This site on an N-acetyltransferase domain-containing protein from Paenibacillus poses a mixed chemical problem: a binder must cover aromatic and aliphatic side chains while accommodating the arginines and glutamines beside them. All structures and outcomes here are computed predictions, not measurements.

Target sequence: MLNTIQVTSNDESFLYDLYASTRAAEITAWGWDAAVTNAFLHMQWTAQKRSYEAQYPDAGHFIILYNELRVGRVMYGITAKEIQLIDIALLPESRNQGIGTLMIRSLQSGEGLLMTQPIRLSVLQHNPAKRLYERLGFTSVGSNGLYENMIWFNE

Starting 91-residue minibinder: QRRRRDYTPEEREIYDLLLELFRLLRDGNGGDRERIEELLEKLKEYMGEELVDFIYIEAYERASPFDEDFIEEYVEDIVDFFAFAAERKRQ

Predicted starting complex, target first:
Amino acid sequence: MLNTIQVTSNDESFLYDLYASTRAAEITAWGWDAAVTNAFLHMQWTAQKRSYEAQYPDAGHFIILYNELRVGRVMYGITAKEIQLIDIALLPESRNQGIGTLMIRSLQSGEGLLMTQPIRLSVLQHNPAKRLYERLGFTSVGSNGLYENMIWFNE
Amino acid sequence: QRRRRDYTPEEREIYDLLLELFRLLRDGNGGDRERIEELLEKLKEYMGEELVDFIYIEAYERASPFDEDFIEEYVEDIVDFFAFAAERKRQ
């Protein structure tokens, strides 16, 4: 059963672990010891957190629960015209089990929201998640050479 | 309020390069591409290609809201990390 709850201060350790897990494969190849790796990742996580707070001060920030276990997080903002999907991440062991699909379809259906709206996101050009978004009806509306902007319309 | 600590010449160079890079990313000027590439190449000589590419990707679309104090603080953190990592290698 998929559910979301608002992030609280009790979730900070989970959010760091989740952030670190999304970079682990790349960083492990660099050959740093654990102390250096953790110092780097904590610095980068803190910077990401501050950036999101500055860019999206009113965005919702939620833990993704699957069968009552914390498996990821989602962050999105709602305006009069659209939903901005800012970030979505799952723990490695929870990927490729349809949880990402369920979370995106929940946003598409307006579940827990007032109405369905178009959904906009940005994804790195080579991120495998791009295929997921395409399967869910998102289309490209432009690229800046590094990130691709995608949108889904409810119609 | 953050203040710079005494940097070695290498740390000072890295600080200055990163500071300029992040200010250009924040400001988003259309004519800055050549300068950004030049800065990245110089940074790679000190820090290595993989670390610089990672920092750039993490900062690219997400650096624009940074005020000046945050940019200086983040650059100091990177320089301090680099010094920390370099010290551990010497052991």
């Amino acid at each position: 059963m998929l559910n979301t709850i608002q992030v609280t201060s009790n979730d900070e350790s989970f959010l760091y672990d989740l952030y670190a897990s999304t970079r682990a494969a790349e960083i492990t190849a660099w050959g740093w010891d654990a102390a250096v790796t953790n110092a780097f990742l904590h610095m980068q996580w803190t910077a990401q957190k501050r950036s999101y707070e500055a860019q999206y001060p009113d965005a919702g920030h939620f833990i993704i629960l699957y069968n009552e276990l914390r498996v990821g997080r989602v962050m999105y903002g709602i305006t009069a015209k659209e939903i901005q999907l800012i970030d979505i991440a799952l723990l490695p062991e929870s990927r490729n089990q349809g949880i990402g699909t369920l979370m995106i379809r929940s946003l598409q259906s307006g579940e827990g929201l007032l109405m369905t709206q178009p959904i906009r996101l940005s994804v790195l050009q080579h991120n495998p998640a791009k295929r997921l978004y395409e399967r869910l009806g998102f289309t490209s509306v432009g690229s800046n050479g590094l990130y691709e902007n995608m949108i889904w319309f409810n119609e | 309020q953050r203040r710079r600590r005494d940097y070695t010449p290498e740390e000072r160079e890295i600080y200055d390069l990163l500071l300029e890079l992040f200010r250009l990313l924040r400001d988003g000027n259309g004519g800055d591409r050549e300068r950004i590439e030049e800065l990245l190449e110089k940074l790679k000589e000190y820090m290595g290609e993989e670390l610089v590419d990672f920092i750039y990707i993490e900062a690219y679309e997400r650096a624009s809201p940074f005020d000046e104090d945050f940019i200086e603080e983040y650059v100091e953190d990177i320089v301090d990390f680099f010094a920390f990592a370099a010290e551990r290698k010497r052991q």

The binder engages through its third and fourth helices. Its Leu51, Phe54 and Phe81 cover a hydrophobic patch around target Trp30, Trp32 and Phe40, while its Glu58 and Glu73 pair with target Arg23 and Arg50.

The first trial changes Glu58 to Ile, Glu73 to Asp and Phe81 to Leu, and comes out level in the prediction. Both salt bridges disappear, and Leu81 trades target Trp32 and Val36 for Ala39. New hydrogen bonds from binder Arg62 to target Tyr19 and Gln44 may compensate. The start remains the running best.

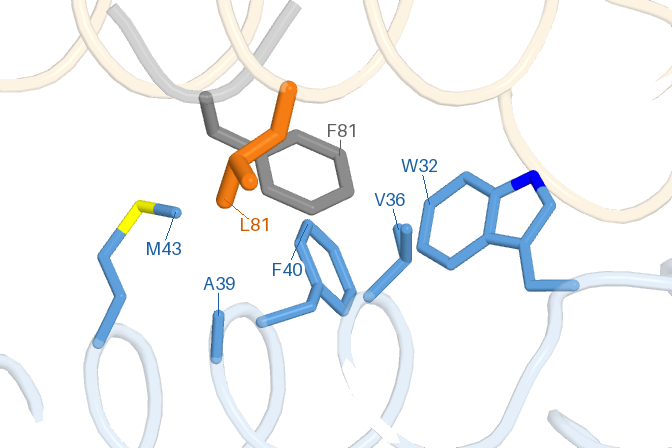
Phe81 to Leu beside target Trp32, Phe40 and Met43, with the old side chain gray, the new one orange and target residues blue. The close-ups each come from a single predicted structure, whose polar contacts are dashed; the text counts only contacts that most of the models share.

Changing Glu61 to Asp, Phe70 to Leu and Ile78 to Val leaves the modelled interaction about the same. The shorter Asp61 and Val78 still reach target Tyr147 and Met43, respectively, although Leu70 only grazes target Arg50 and Ala54. None is kept.

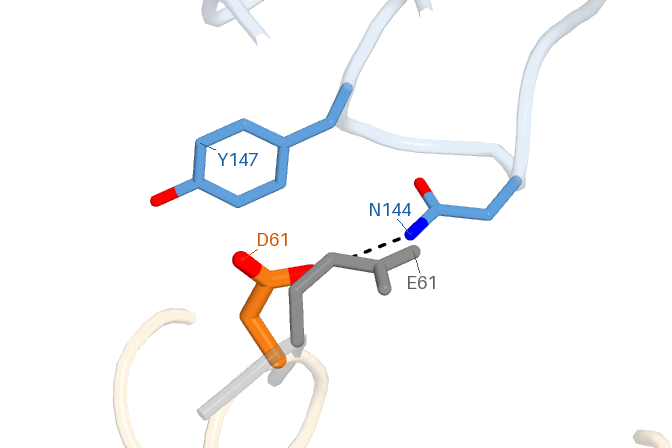
Glu61 to Asp near target Asn144 and Tyr147.

Glu58 to Pro, Pro65 to Ile and Tyr74 to Gln together are expected to hurt badly. Position 58 loses its polar bonds to target Tyr19 and Arg23, Ile65 lets go of target Gln55, and Gln74 lacks the tyrosine's hydrogen bond to target Gln44. A mid-helix proline may also strain the backbone.

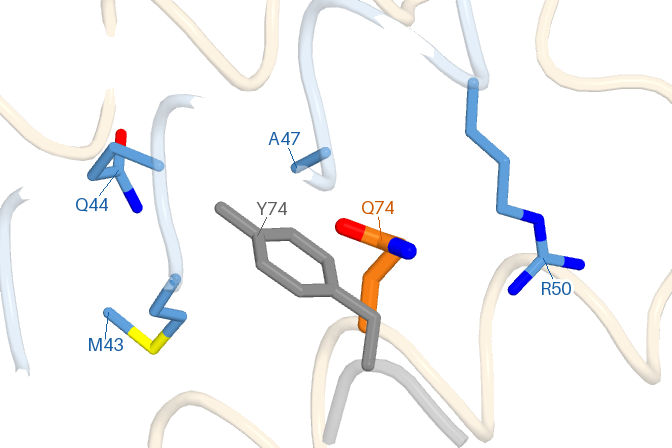
Tyr74 to Gln near target Gln44 and Ala47.

With Tyr60 to Val, Glu61 to Lys and Glu73 to Asp, the design comes out ahead in the prediction. Val60 gives up target Asn144 but retains Leu146 and Tyr147, Lys61 still lies against that tyrosine, and Asp73 preserves the salt bridge to target Arg50. Binder Ile57 gains packing and a backbone hydrogen bond with target Tyr147, suggesting a closer fit at this edge. All three substitutions enter the running best.

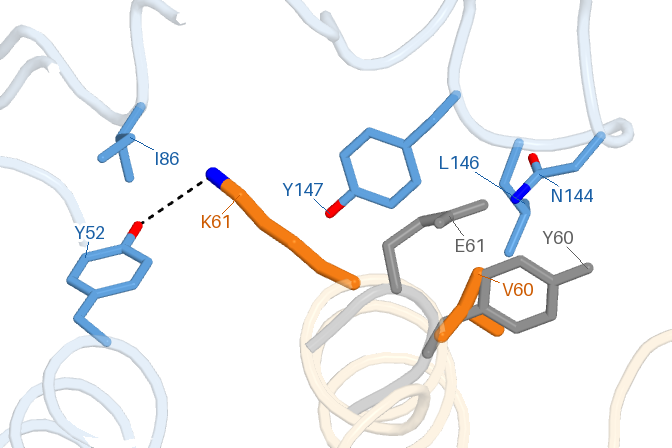
Tyr60 to Val and Glu61 to Lys near target Tyr52, Leu146 and Tyr147.

The next trial, Leu51 to Ile, Glu58 to Ser and Phe70 to Leu, is expected to make little difference. Ile51 loses target Phe40, Ser58 cannot pair with target Arg23, and Leu70 makes only glancing contact. Added packing of binder Pro65 against target Ser51 and Ala54 may offset this. The running best is unchanged.

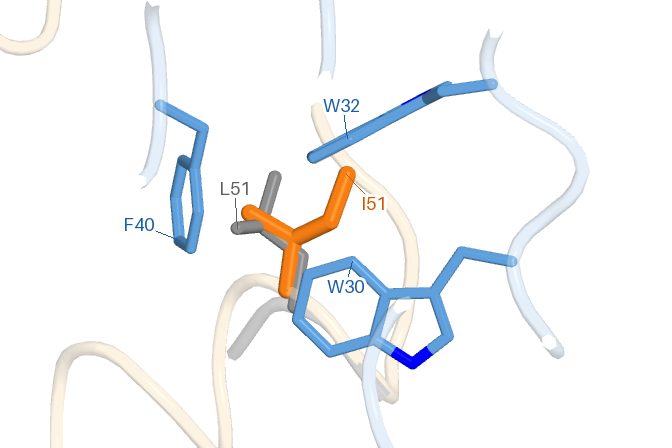
Leu51 to Ile beside target Trp30, Trp32 and Phe40.

When Glu58 goes to Asp, Arg62 to Tyr and Pro65 to Ala, the modelled interaction gets stronger. The shorter acid keeps target Arg23 and adds a hydrogen bond to Gln44. Tyr62, like the arginine, bonds to the backbone of target Gln44 and covers Ala47, Gln48 and Ser51, but brings no positive charge to this arginine-flanked surface. Ala65 fits against target Ser51 and Gln55, and binder Ser64 now bonds to the latter. The three are carried forward, with their individual shares unresolved.

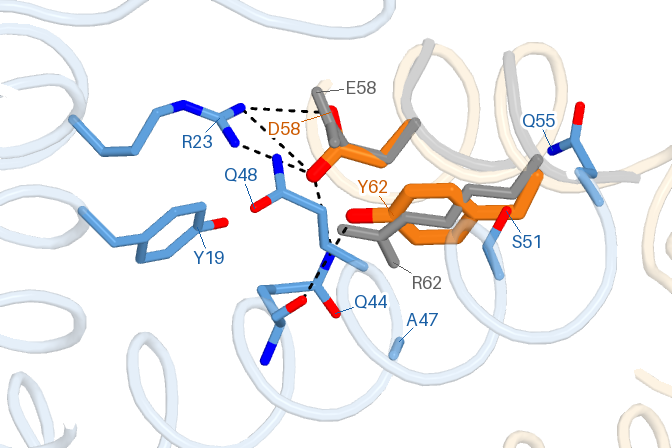
Arg62 to Tyr and Glu58 to Asp near target Arg23, Gln44 and Ser51.

Tyr62 to Leu, Tyr74 to Phe and Phe81 to Ile put the design behind in the prediction. Removing both hydroxyls removes two hydrogen bonds to target Gln44, and the bond from binder Asp58 goes too. Ile81 falls short of target Trp32 and Val36.

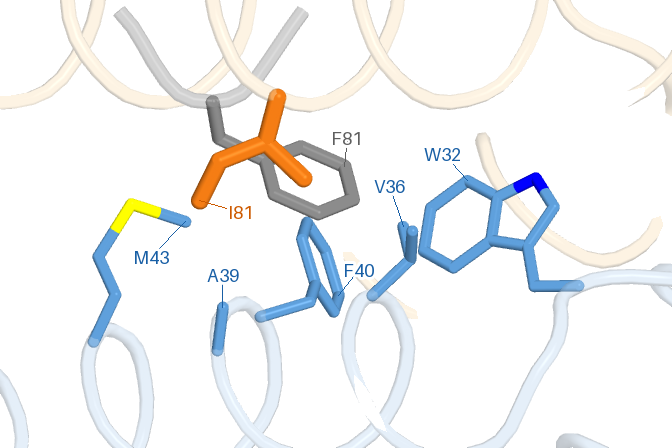
Phe81 to Ile beside target Trp32, Val36 and Phe40.

The modelled interaction weakens with Glu50 to Thr, Ile78 to Val and Phe81 to Tyr. Thr50 gives up the hydrogen bond and packing with target Trp30, and Val78 moves from target Met43 to Phe40. Tyr81 loses target Trp32 and Val36, perhaps because a hydroxyl suits that nonpolar patch poorly.

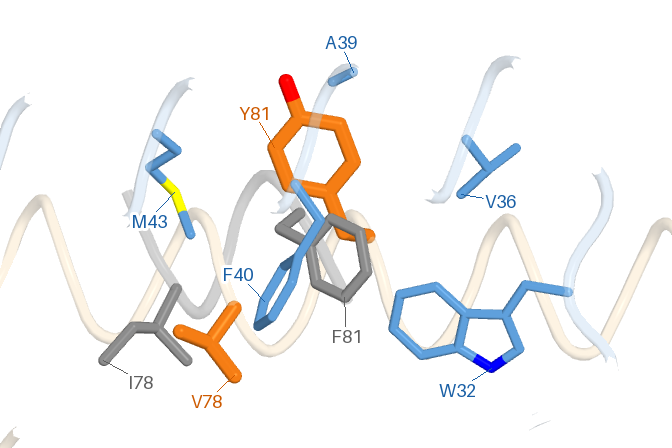
Phe81 to Tyr and Ile78 to Val near target Trp32, Phe40 and Met43.

Combining Val60 to Tyr, Lys61 to Gln and Phe70 to Glu is expected to hurt greatly. Tyr60 bonds to the backbone of target Asn144 and Gln61 to target Tyr52 and Tyr147, but binder Ile57 loses its hold on Tyr147. Glu70 abandons the ring's packing on target Ala47, Arg50 and Ser51 without forming a salt bridge. The added hydrogen bonds apparently cannot repay these losses.

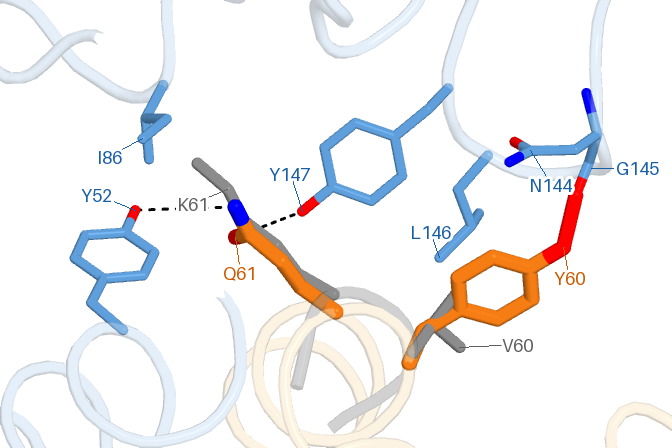
Lys61 to Gln and Val60 to Tyr near target Tyr52, Asn144 and Tyr147.

A design carrying Phe54 to Tyr, Asp58 to Ser and Phe81 to Ile comes out behind in the prediction. Tyr54 keeps most of its packing and hydrogen-bonds to target Arg23, but Ser58 forfeits both the salt bridge there and the bond to target Gln44. Ile81 again misses target Trp32 and Val36.

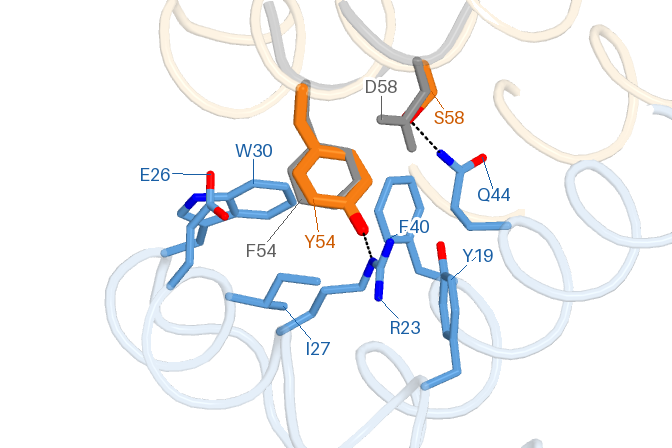
Phe54 to Tyr and Asp58 to Ser near target Arg23, Trp30 and Gln44.

After Asp58 to Glu, Asp69 to Trp and Tyr74 to Ile, the modelled interaction is weaker. Glu58 still pairs with target Arg23, but neither it nor Ile74 bonds to target Gln44, and binder Tyr62 loses its backbone bond to that residue. Trp69 finds no lasting partner.

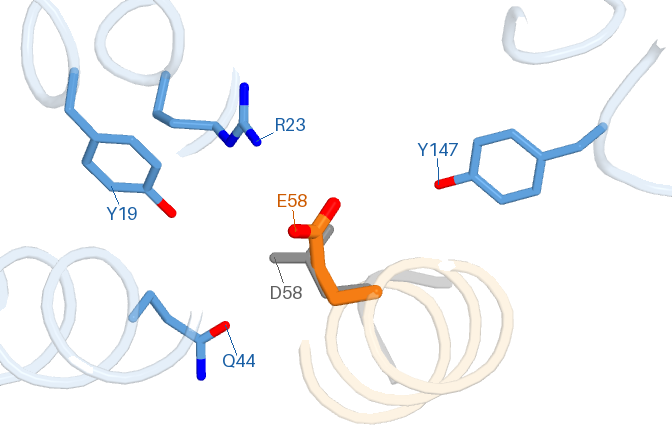
Asp58 to Glu near target Arg23 and Gln44.

Asp58 to Leu, Tyr74 to Phe and Phe84 to His leave the design far behind in the prediction. The two nonpolar replacements cannot supply the polar bonds to target Arg23 and Gln44, and His84 leaves target Val36 and Ala39. The binder also shifts, pulling its Glu50 and Leu51 off target Trp30.

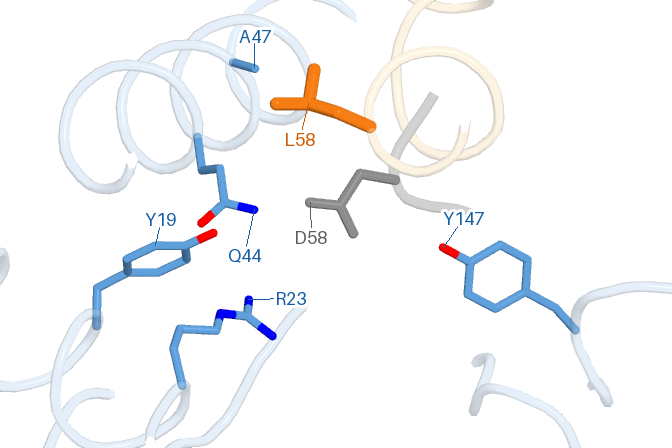
Asp58 to Leu near target Tyr19, Arg23 and Gln44.

With Ile55 to Arg, Ala65 to Phe and Phe70 to His, the modelled interaction gets much weaker. Position 55 leaves target Phe40 for Leu124, Phe65 loses target Ser51, and His70 merely brushes target Arg50. Binder Leu51 also releases target Trp30 and Phe40, so the new charge may disturb the hydrophobic patch.

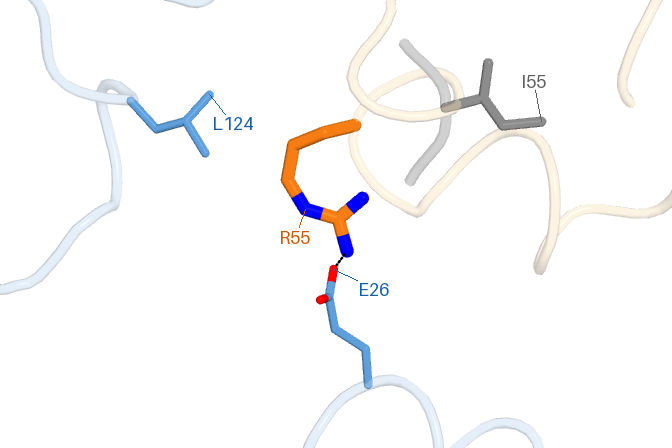
Ile55 to Arg near target Glu26 and Leu124, with the old binder laid onto the new pose.

Tyr62 to Leu, Ala65 to Gly and Asp73 to Glu are expected neither to help nor to hurt appreciably. Leu62 exchanges the bond to target Gln44 for a backbone bond to Ser51, Gly65 makes only light contact, and Glu73 keeps the salt bridge to target Arg50. Leucine is thus tolerated at 62, which suggests that its earlier setback owes more to the accompanying changes at 74 and 81. The running best stands.

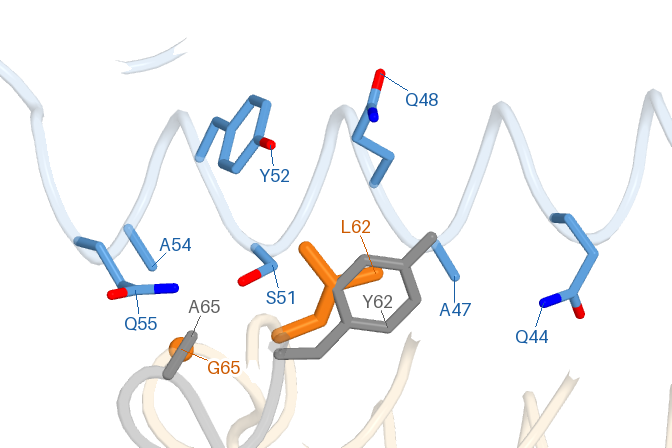
Tyr62 to Leu and Ala65 to Gly near target Gln44, Ser51 and Gln55.

Changing Glu50 to Phe, Tyr56 to Phe and Phe70 to Leu is expected to hurt. Phe50 touches target Trp30 but cannot hydrogen-bond to it, Phe56 slips off target Leu146, and Leu70 loses target Ala47 and Ser51. Because Leu70 also appears in two neutral trials, the other substitutions may matter more.

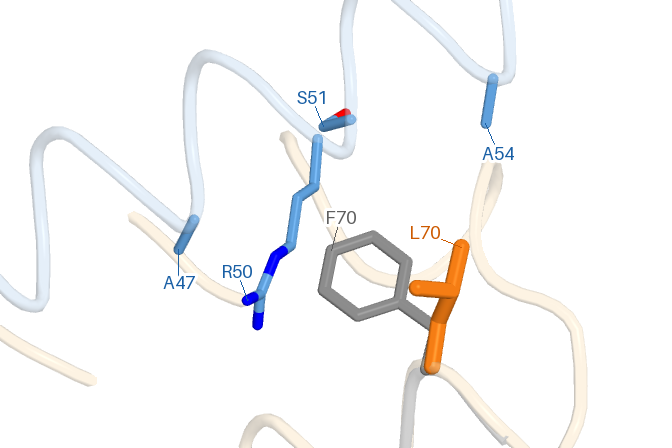
Phe70 to Leu near target Ala47, Arg50 and Ser51.

Phe70 to Met, Ile78 to Lys and Phe81 to Leu make the modelled interaction far weaker. Met70 retains only target Arg50, and Leu81 loses target Val36 and Ala39. Lys78 bonds to target Gln44 but leaves Met43 and places a charged side chain against Phe40, a plausible penalty.

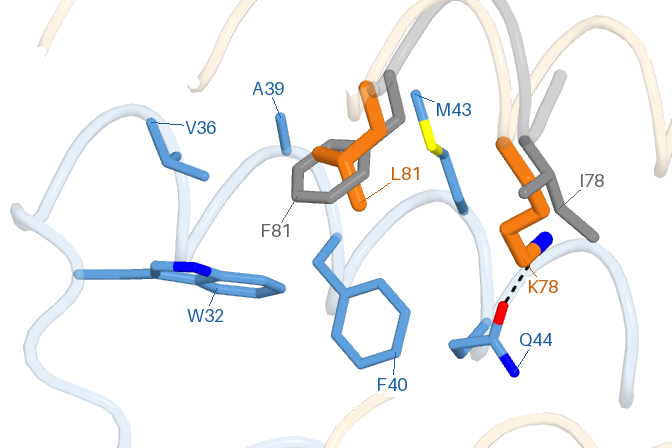
Phe81 to Leu and Ile78 to Lys near target Phe40, Met43 and Gln44.

The best design overall comes from the sixth trial and carries Asp58, Val60, Lys61, Tyr62, Ala65 and Asp73. It comes out far ahead of the start in the prediction, with a confidently modelled interface.

Final sequence: QRRRRDYTPEEREIYDLLLELFRLLRDGNGGDRERIEELLEKLKEYMGEELVDFIYIDAVKYASAFDEDFIEDYVEDIVDFFAFAAERKRQ

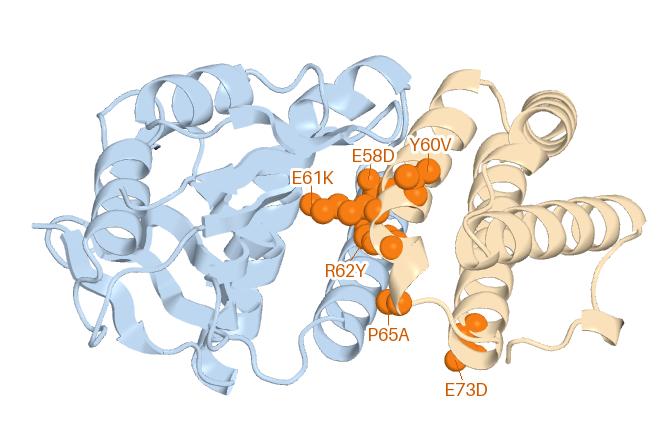
The final complex, with the target pale blue, the binder pale orange and side chains that differ from the start as orange spheres.

For this target, the predictions favor nonpolar binder residues at 51, 54, 55, 78, 81 and 84 over the target's Trp30, Trp32, Val36, Phe40 and Met43, with phenylalanine giving the widest coverage at 81. Binder Glu50 adds a hydrogen bond to target Trp30. At the polar center, they favor Asp58, which links target Arg23 and Gln44, and Tyr74, whose every replacement falls in a poorer design. Binder position 62 takes tyrosine or leucine, 65 a small residue, and 73 either acid, facing target Arg50 beside the packing of binder Phe70. Binder Ile57, Val60 and Lys61 suit the edge around target Leu146 and Tyr147.

Although no substitution is tested alone, the predictions argue against positive charge at binder 55 or 78, polar residues at 70, proline at 58, and stripping several hydrogen bonds from target Gln44 at once.